# Shaping a minibinder against a major tail protein

The target was the major tail protein from an uncultured Cellulosilyticum species, or possibly one domain of it. Its binding site combined a largely nonpolar helical surface with neighboring strands and loops, where aromatic and aliphatic side chains lay among lysines.

Target sequence: MSSVATGFKNLVYCVMDDNDKETYKSDVKKLGSAISMKLTPSTSEEELYCDNVLDEVLSAMNKFKVELEIKDLEESVEADIYGHLVDTTNGGIIKKSTDVAPNVAVGGIITYADGTEKYFWLTKVKFAEADDEAKTEGEKKEAQTKKITGTGSARARDKVWKHSARTDNTAFTETKQKSYFKAPYEITTVSS

Starting minibinder, 63 residues: SPMTLEELKEKFREVFEEFMEKYPDISEEDKQELYQFFMQLLDADEPELLEFMIKKFERILNQ

Computed backbone of the complex, before any changes:
């Protein structure tokens, strides 16, 4: 077993600009100051039930819940992940009833006590905007954090839902580490 | 009692292999998708997803 995880840093995202081709915009942006990330099943085992066993398995494989806790959610990031527009003239965010949250890739680094790190990308996540309800001032003020939730899935074009690489893996060179977050993960063709 | 990540991976290999043996007529395309998912989940270090899939396969295998 590797060392104990001690932290989580460099939380980034990249918006998918074509849902059919599953291609991404060119810029990777900071999502926020990460506190935690949790991947859980999107449905309970009992809720996903099909007569066709293969369909049941394939459906279960292609859907999971992503929960992120971050220190804050800047307006430009909120607009990006929920598909809203930033109002550069009047300030704030323009939310239209026709807005649709895009798919995004989400990446980050897990740190360990022995100094190793694990780089990762989730390739396709669609975040669900919570209702804009008034919260008790005490509870909201006390939390000072944002919890955002989305659904992760595999890219249809290559079936990749997650990549990760540890810094103690000799194939994950310093050069690859430095470029890892320049774009969401893509399978590199292997000659063999 | 909670299983370790390595115990979960070993159990997942076991139930996945049993599923593939029980359903040998799956198309080659679907087999490739299943094996790709299998390898990705083993490498992902996500214990709650492993537990979910283990229970899913166990239910199917006990039908």
């Amino acid at each position: 077993m590797s060392s104990v995880a001690t932290g989580f840093k460099n939380l980034v995202y990249c918006v998918m600009d074509d849902n059919d081709k599953e291609t991404y915009k060119s810029d990777v942006k900071k999502l926020g100051s990460a506190i935690s990330m949790k991947l859980t099943p999107s449905t309970s085992e009992e809720e996903l039930y099909c007569d066709n066993v293969l369909d049941e398995v394939l459906s279960a494989m292609n859907k999971f819940k992503v929960e992120l806790e971050i220190k804050d959610l800047e307006e430009s990031v909120e607009a990006d992940i929920y598909g809203h527009l930033v109002d550069t003239t009047n300030g704030g965010i323009i939310k239209k009833s026709t807005d649709v949250a895009p798919n995004v890739a989400v990446g980050g680094i897990i740190t360990y006590a022995d100094g190793t790190e694990k780089y990762f990308w989730l390739t396709k996540v669609k975040f669900a905007e919570a209702d804009d309800e008034a919260k008790t001032e005490g509870e909201k003020k006390e939390a000072q954090t944002k919890k955002i939730t989305g659904t992760g899935s595999a890219r249809a074009r290559d079936k990749v839902w997650k990549h990760s690489a540890r810094t103690d893996n000799t194939a994950f060179t310093e050069t690859k580490q430095k470029s890892y977050f320049k774009a969401p993960y893509e399978i590199t063709t292997v000659s063999s | 009692s909670p299983m370790t990540l390595e115990e979960l991976k070993e159990k997942f290999r076991e139930v996945f292999e049993e599923f593939m043996e029980k359903y040998p007529d799956i198309s080659e395309e679907d087999k490739q998708e299943l094996y790709q998912f299998f390898m990705q989940l083993l490498d992902a270090d996500e214990p709650e997803l492993l537990e979910f899939m283990i229970k899913k396969f166990e239910r199917i295998l006990n039908q």

All structures and changes in binding described here were predicted by computation, and none was measured.

In the starting design, binder helix 2 ran from target Leu54 past Met61 to Trp161, while helix 3 ran from target Leu39 past Ala60 to Val53. Each mutant was made from, and compared with, the current lead, which at first was this design. All mutations were in the binder.

## 1. Q40E + M53L + K55I

Predicted binding was greatly reduced. Binder Gln40 had rested against target Trp161 and hydrogen-bonded to the backbone of Lys159 and Trp161. On binder helix 3, Met53 had contacted target Ala60, and Lys55 had only grazed target Glu45. The mutant could not be placed reliably. A glutamate side chain cannot donate glutamine's hydrogen bonds, which may have mattered, but the effects were not separated.

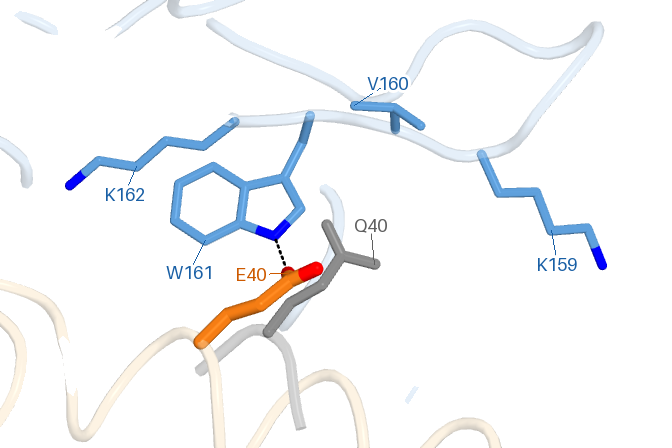
Q40E, with the old side chain in gray, the new one in orange, and target Lys159, Val160, Trp161 and Lys162 in blue. Each close-up shows one of several predicted models, with close polar atoms joined by dashes; a bond that most other predictions lack is treated as absent in the text.

## 2. L34V + L49M

The modelled interaction got weaker. Binder Leu34, on helix 2, had contacted target Leu58 and Met61, while binder Leu49, on helix 3, had nestled among target Leu39, Thr40, Pro41, Phe64 and Trp161. Both replacements were nonpolar, suggesting a problem of shape, but there was no dependable model of the complex to confirm it.

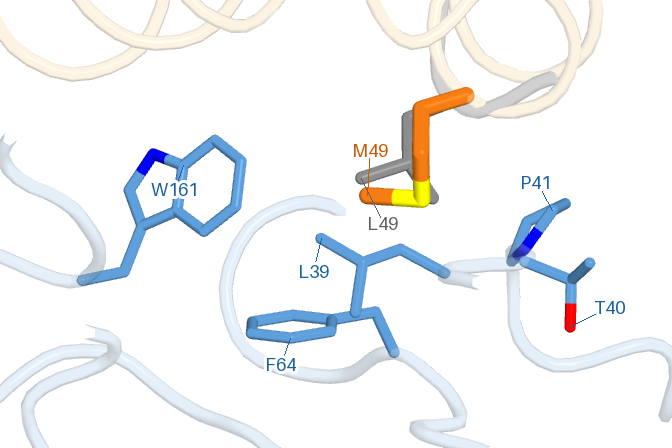
L49M beside target Leu39, Thr40, Pro41, Phe64 and Trp161.

## 3. Q36M + Q40Y + L49M

This combination was computed to be unfavorable. Binder Gln36 and Gln40, a turn apart on helix 2, had hydrogen-bonded to the target backbone, the former at Asp158. Both amides were removed, and the leucine facing target Phe64 became a more flexible methionine. The binding geometry was uncertain, and no single mutation could be blamed.

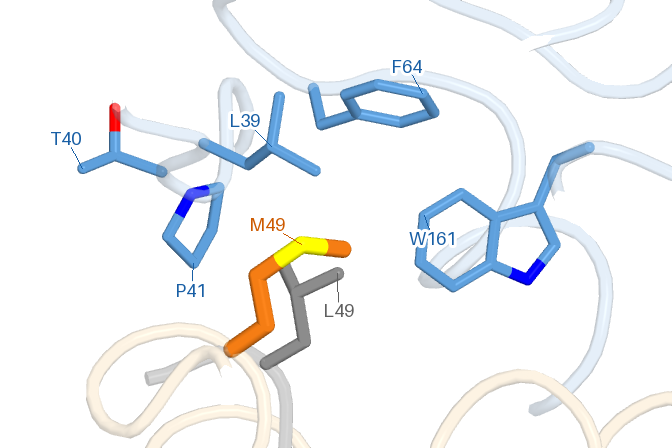
L49M in this triple mutant, near target Leu39, Pro41, Phe64 and Trp161.

## 4. L49F

This mutation was predicted to weaken binding. Binder Leu49 had fitted between target Leu39, Pro41, Phe64 and Trp161, and the mutant gave no trustworthy arrangement. A rigid aromatic ring was probably too bulky, or poorly shaped, for that space.

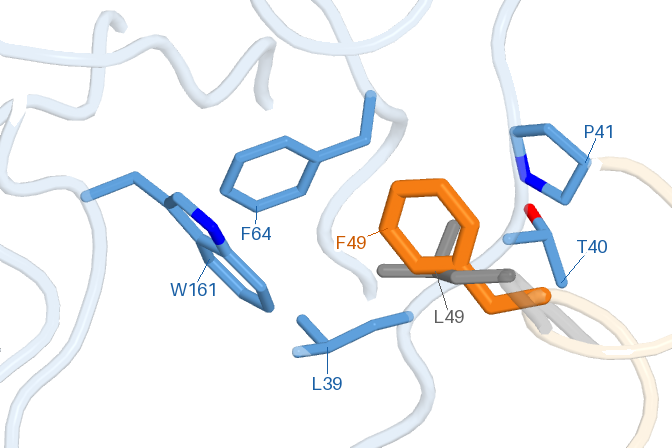
L49F among target Leu39, Thr40, Pro41, Phe64 and Trp161.

## 5. F37N + A44L

Predicted binding was improved, and this mutant became the current lead. At the end of helix 2, binder Ala44 had touched target Trp161 and made a backbone hydrogen bond to Lys162; the larger leucine packed against both and reached target Leu39. Binder Asn37 kept the phenylalanine's contact with target Met61 and added a hydrogen bond to Trp161.

The surrounding interface also shifted. Binder Phe16 and Leu41 met target Met61 as binder Leu34 left it. Binder Glu46 exchanged its salt bridge to target Lys162 for a hydrogen bond to the backbone of target Leu39, and binder Leu49 lost touch with target Trp161. Fuller packing, the new hydrogen bonds or both could have explained the gain.

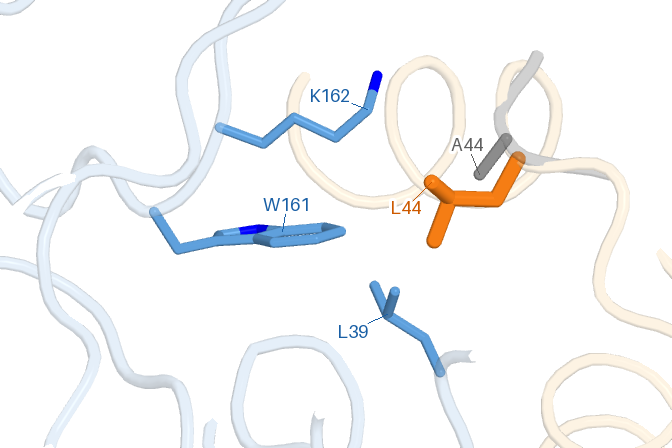
A44L with target Leu39, Trp161 and Lys162, the old binder superimposed on the new pose.

## 6. Y23L + L44E

The modelled interaction got much weaker. Binder Tyr23, in a loop, had contacted target Val53, and binder Leu44 had covered target Leu39 and Trp161. No reliable complex emerged. Putting a carboxylate on that nonpolar patch was plausibly costly, even with target Lys162 nearby, although losing the tyrosine may also have contributed.

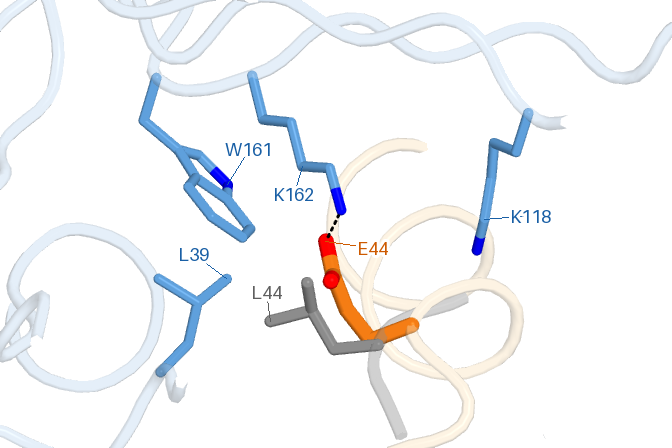
L44E near target Leu39, Lys118, Trp161 and Lys162.

## 7. D43Q + F52T + I60F

These mutations were computed to be strongly unfavorable. In the current lead, binder Asp43 formed salt bridges with target Lys118 and Lys162 and a hydrogen bond to Ser164. Binder Phe52 spread across target Pro41, Thr43, Ser44, Glu45 and Ala60, and binder Ile60 met target Val53. The lost charge, the lost ring or the added bulk at position 60 could each have been responsible; the mutant's placement was too uncertain to tell.

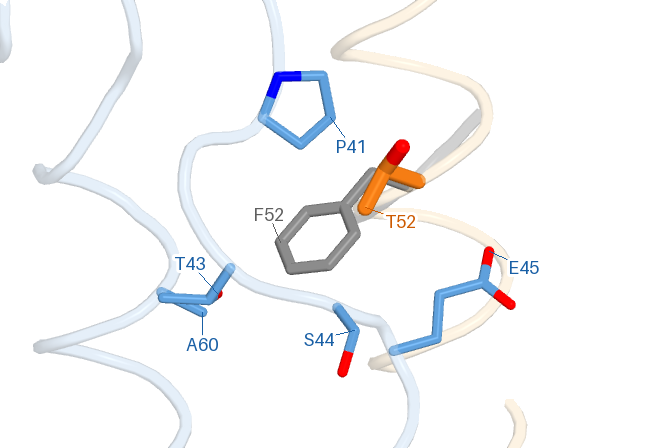
F52T with target Pro41, Thr43, Ser44, Glu45 and Ala60, the mutant superimposed on the earlier design's pose.

## 8. Q40N

This mutation was predicted to strengthen binding and was carried forward. In the preceding lead, binder Gln40 had contacted target Trp161 and hydrogen-bonded to Lys162. Asparagine, shorter by one methylene, lost that bond but packed against both residues, and binder Asp43 also settled against target Lys162. The shorter amide apparently allowed a closer fit.

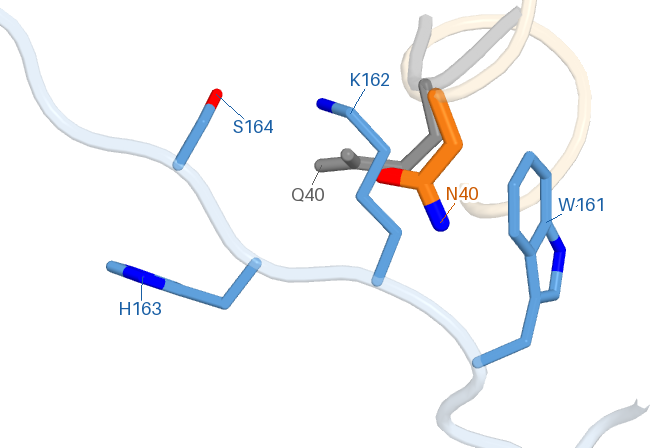
Q40N beside target Trp161, Lys162, His163 and Ser164.

## 9. Q36M + L49M + I60V

The modelled interaction got stronger, making this mutant the current lead. Binder Gln36 had by then only brushed target Lys159 and Val160, whereas methionine packed against both. Binder Met49 retained target Leu39, Thr40 and Pro41 and extended to Phe64, while binder Val60 kept the contact with target Val53. Binder Asn40 gained a hydrogen bond to the backbone of target Lys162, and binder Asp45 a salt bridge to target Lys118.

Q36M and L49M had also appeared in the unfavorable mutant 3. Either Q40Y had masked their value or they depended on the remodelled interface, unless the gain here came from I60V.

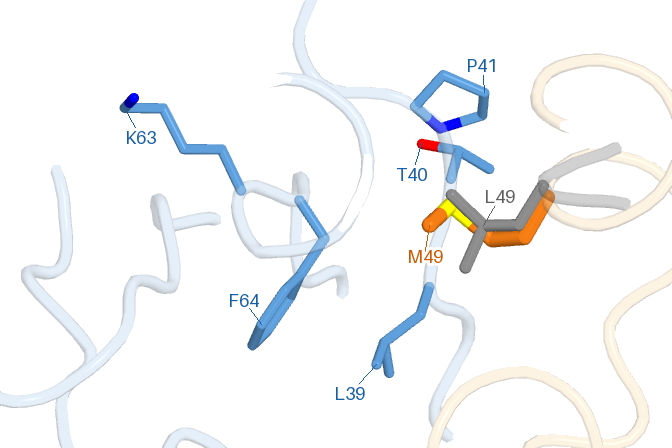
L49M with target Leu39, Thr40, Pro41, Lys63 and Phe64.

## 10. L34V

Predicted binding was reduced. Binder Leu34 had spanned target Leu54 and Leu58, but valine reached only Leu58, and binder Phe16 lost its contact with target Met61. This nonpolar surface seemed to require leucine's length; valine's lower helix propensity may have added to the cost.

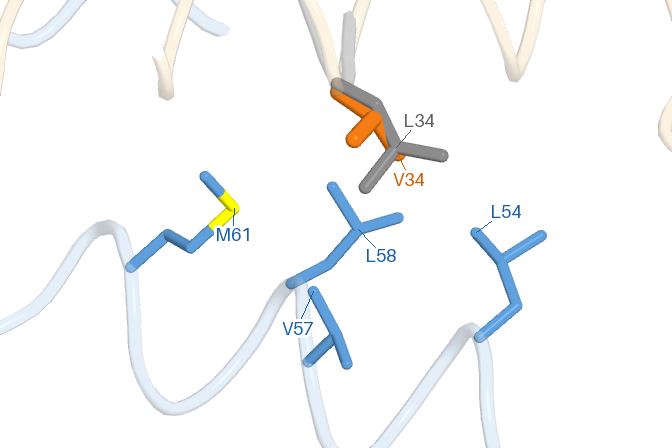
L34V facing target Leu54, Val57, Leu58 and Met61.

## 11. L41Q + M53I

This pair was predicted to weaken binding greatly. Binder Leu41 had lain against target Met61 and Trp161, and binder Met53 against target Ala60 and Met61, so that helices 2 and 3 converged on one methionine. The mutant had no well-defined position on the target. A polar amide in this nonpolar cluster was a likely cause, but the β-branched isoleucine could also have disturbed it.

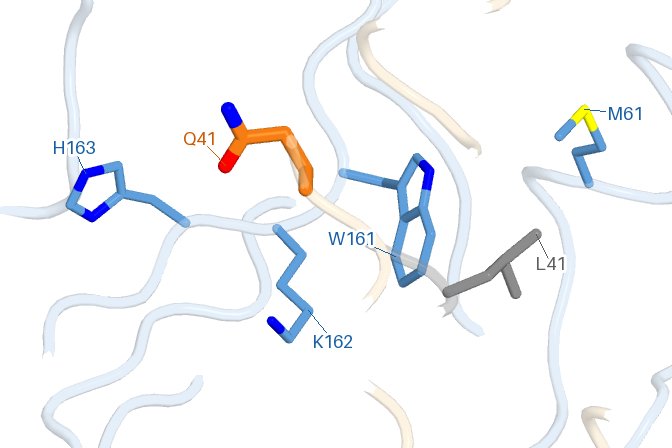
L41Q with target Met61, Trp161, Lys162 and His163, the mutant superimposed on the earlier design's pose.

## 12. D30M + L44A

Predicted binding was sharply reduced. Binder Met30, early in helix 2, kept the aspartate's contact with target Leu54 and added Leu58. Binder Ala44, however, lost target Trp161 and scarcely reached Leu39 and Lys162. Together with mutants 5 and 6, this pointed to the importance of leucine at position 44, although that position was never mutated alone.

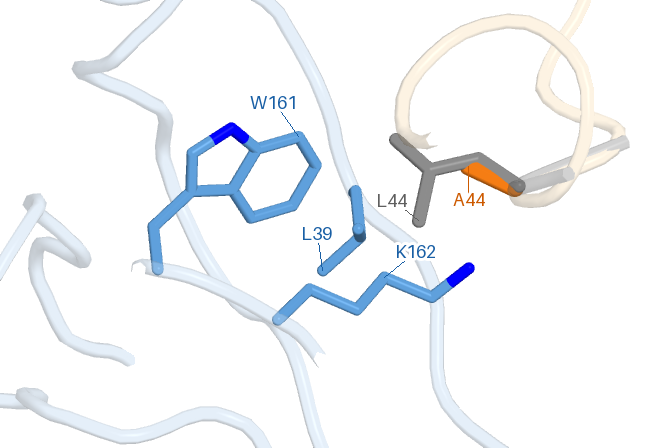
L44A beside target Leu39, Trp161 and Lys162.

## 13. Q32A + K56I

Predicted binding was essentially unchanged, and the current lead was retained. Binder position 32 made no persistent target contact with either side chain. On helix 3, binder Lys56 had formed a salt bridge with target Glu56 and hydrogen bonds to the backbone of target Glu45 and Leu48. Isoleucine gave these up but packed against target Glu45, Leu48 and Ala60, while binder Glu48 and Phe52 broadened their contacts. Packing may have compensated for the lost polar interactions.

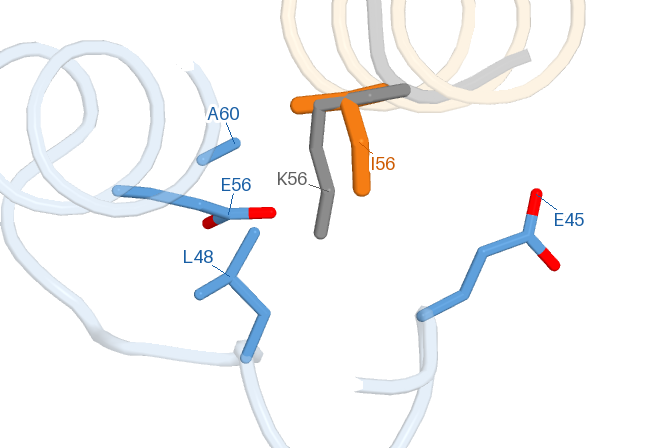
K56I among target Glu45, Leu48, Glu56 and Ala60.

## 14. L41Q + D45E + M53I

The combination was computed to be highly unfavorable. It repeated the mutations around target Met61 from mutant 11 and lengthened binder Asp45, the loop residue paired with target Lys118. No credible complex was obtained. Because L41Q + M53I had already caused a large predicted loss, little could be inferred about D45E.

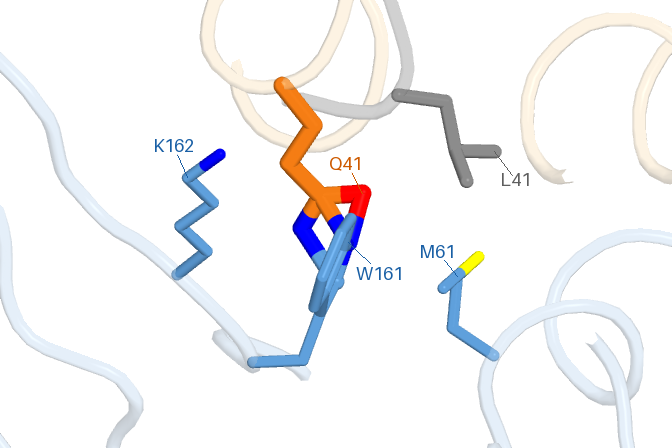
L41Q near target Met61, Trp161 and Lys162.

## 15. D45F

The modelled interaction became far weaker. Binder Asp45, between helices 2 and 3, had formed a salt bridge with target Lys118, which phenylalanine could not preserve. The mutant's orientation was unresolved, so the cause could have been the missing charge, a bulky ring disrupting the loop, or both.

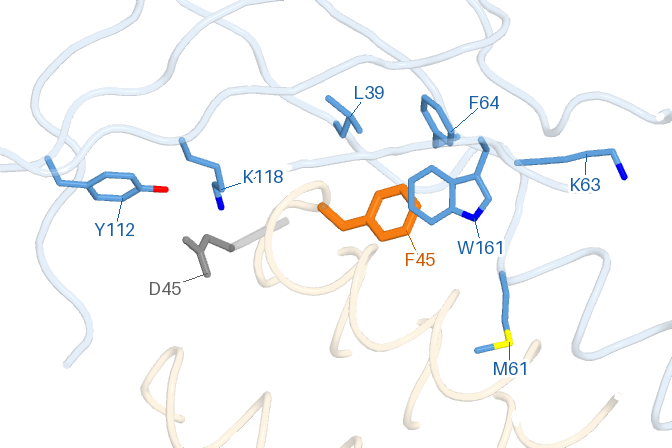
D45F with target residues including Phe64, Tyr112, Lys118 and Trp161, the mutant superimposed on the earlier design's pose.

## 16. L41Q + M53I + K55A

These mutations were predicted to weaken binding severely. Binder Lys55 had made only glancing contact with target Glu45, whereas binder Leu41 and Met53 had flanked target Met61. The complex could not be modelled with confidence. Every mutant containing L41Q + M53I fared similarly, which implicated the pair without distinguishing its members.

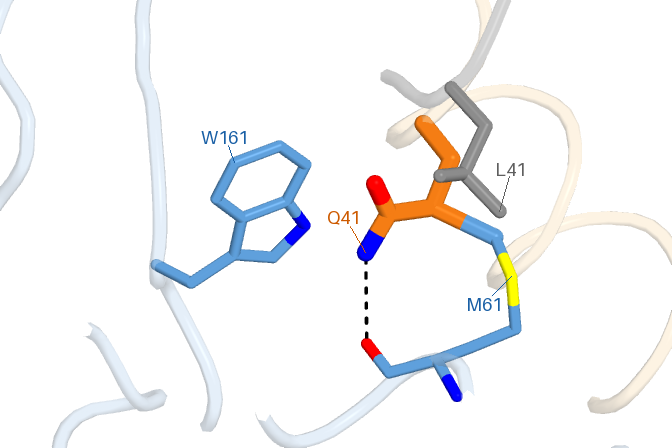
L41Q with target Met61 and Trp161.

## The resulting design and the target's preferences

Mutant 9 was the best design overall, carrying Q36M + F37N + Q40N + A44L + L49M + I60V. Its predicted binding was greatly improved over the start, and its interface was modelled with confidence.

Final sequence: SPMTLEELKEKFREVFEEFMEKYPDISEEDKQELYMNFMNLLDLDEPEMLEFMIKKFERVLNQ

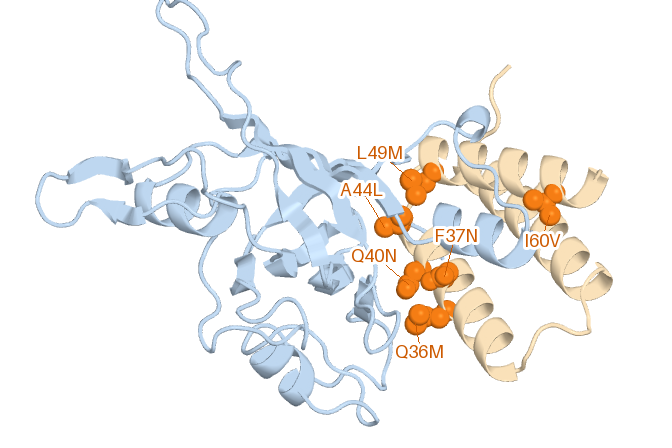
The final complex, with the target in pale blue, the binder in pale orange, and side chains that differ from the start as orange spheres.

The predictions favored a nonpolar center: binder Leu41 and Met53 around target Met61, binder Leu44 over target Leu39 and Trp161, and binder Phe52 beside target Pro41. These assignments rested on combined mutations, as did the support for methionines at binder positions 36 and 49 and for binder Asn37 bonded to target Trp161.

Single mutations gave firmer guidance. The models preferred binder Leu34, long enough to span target Leu54 and Leu58; the short amide of binder Asn40 beside target Trp161 and Lys162; and the acidic binder Asp45 opposite target Lys118. Binder Asp43 appeared to serve the same basic patch, while position 56 tolerated either lysine or isoleucine.

The predictions argued against phenylalanine at binder positions 45 and 49, valine at 34, and the L41Q + M53I pair. Less directly, they also disfavored a small or acidic side chain at position 44.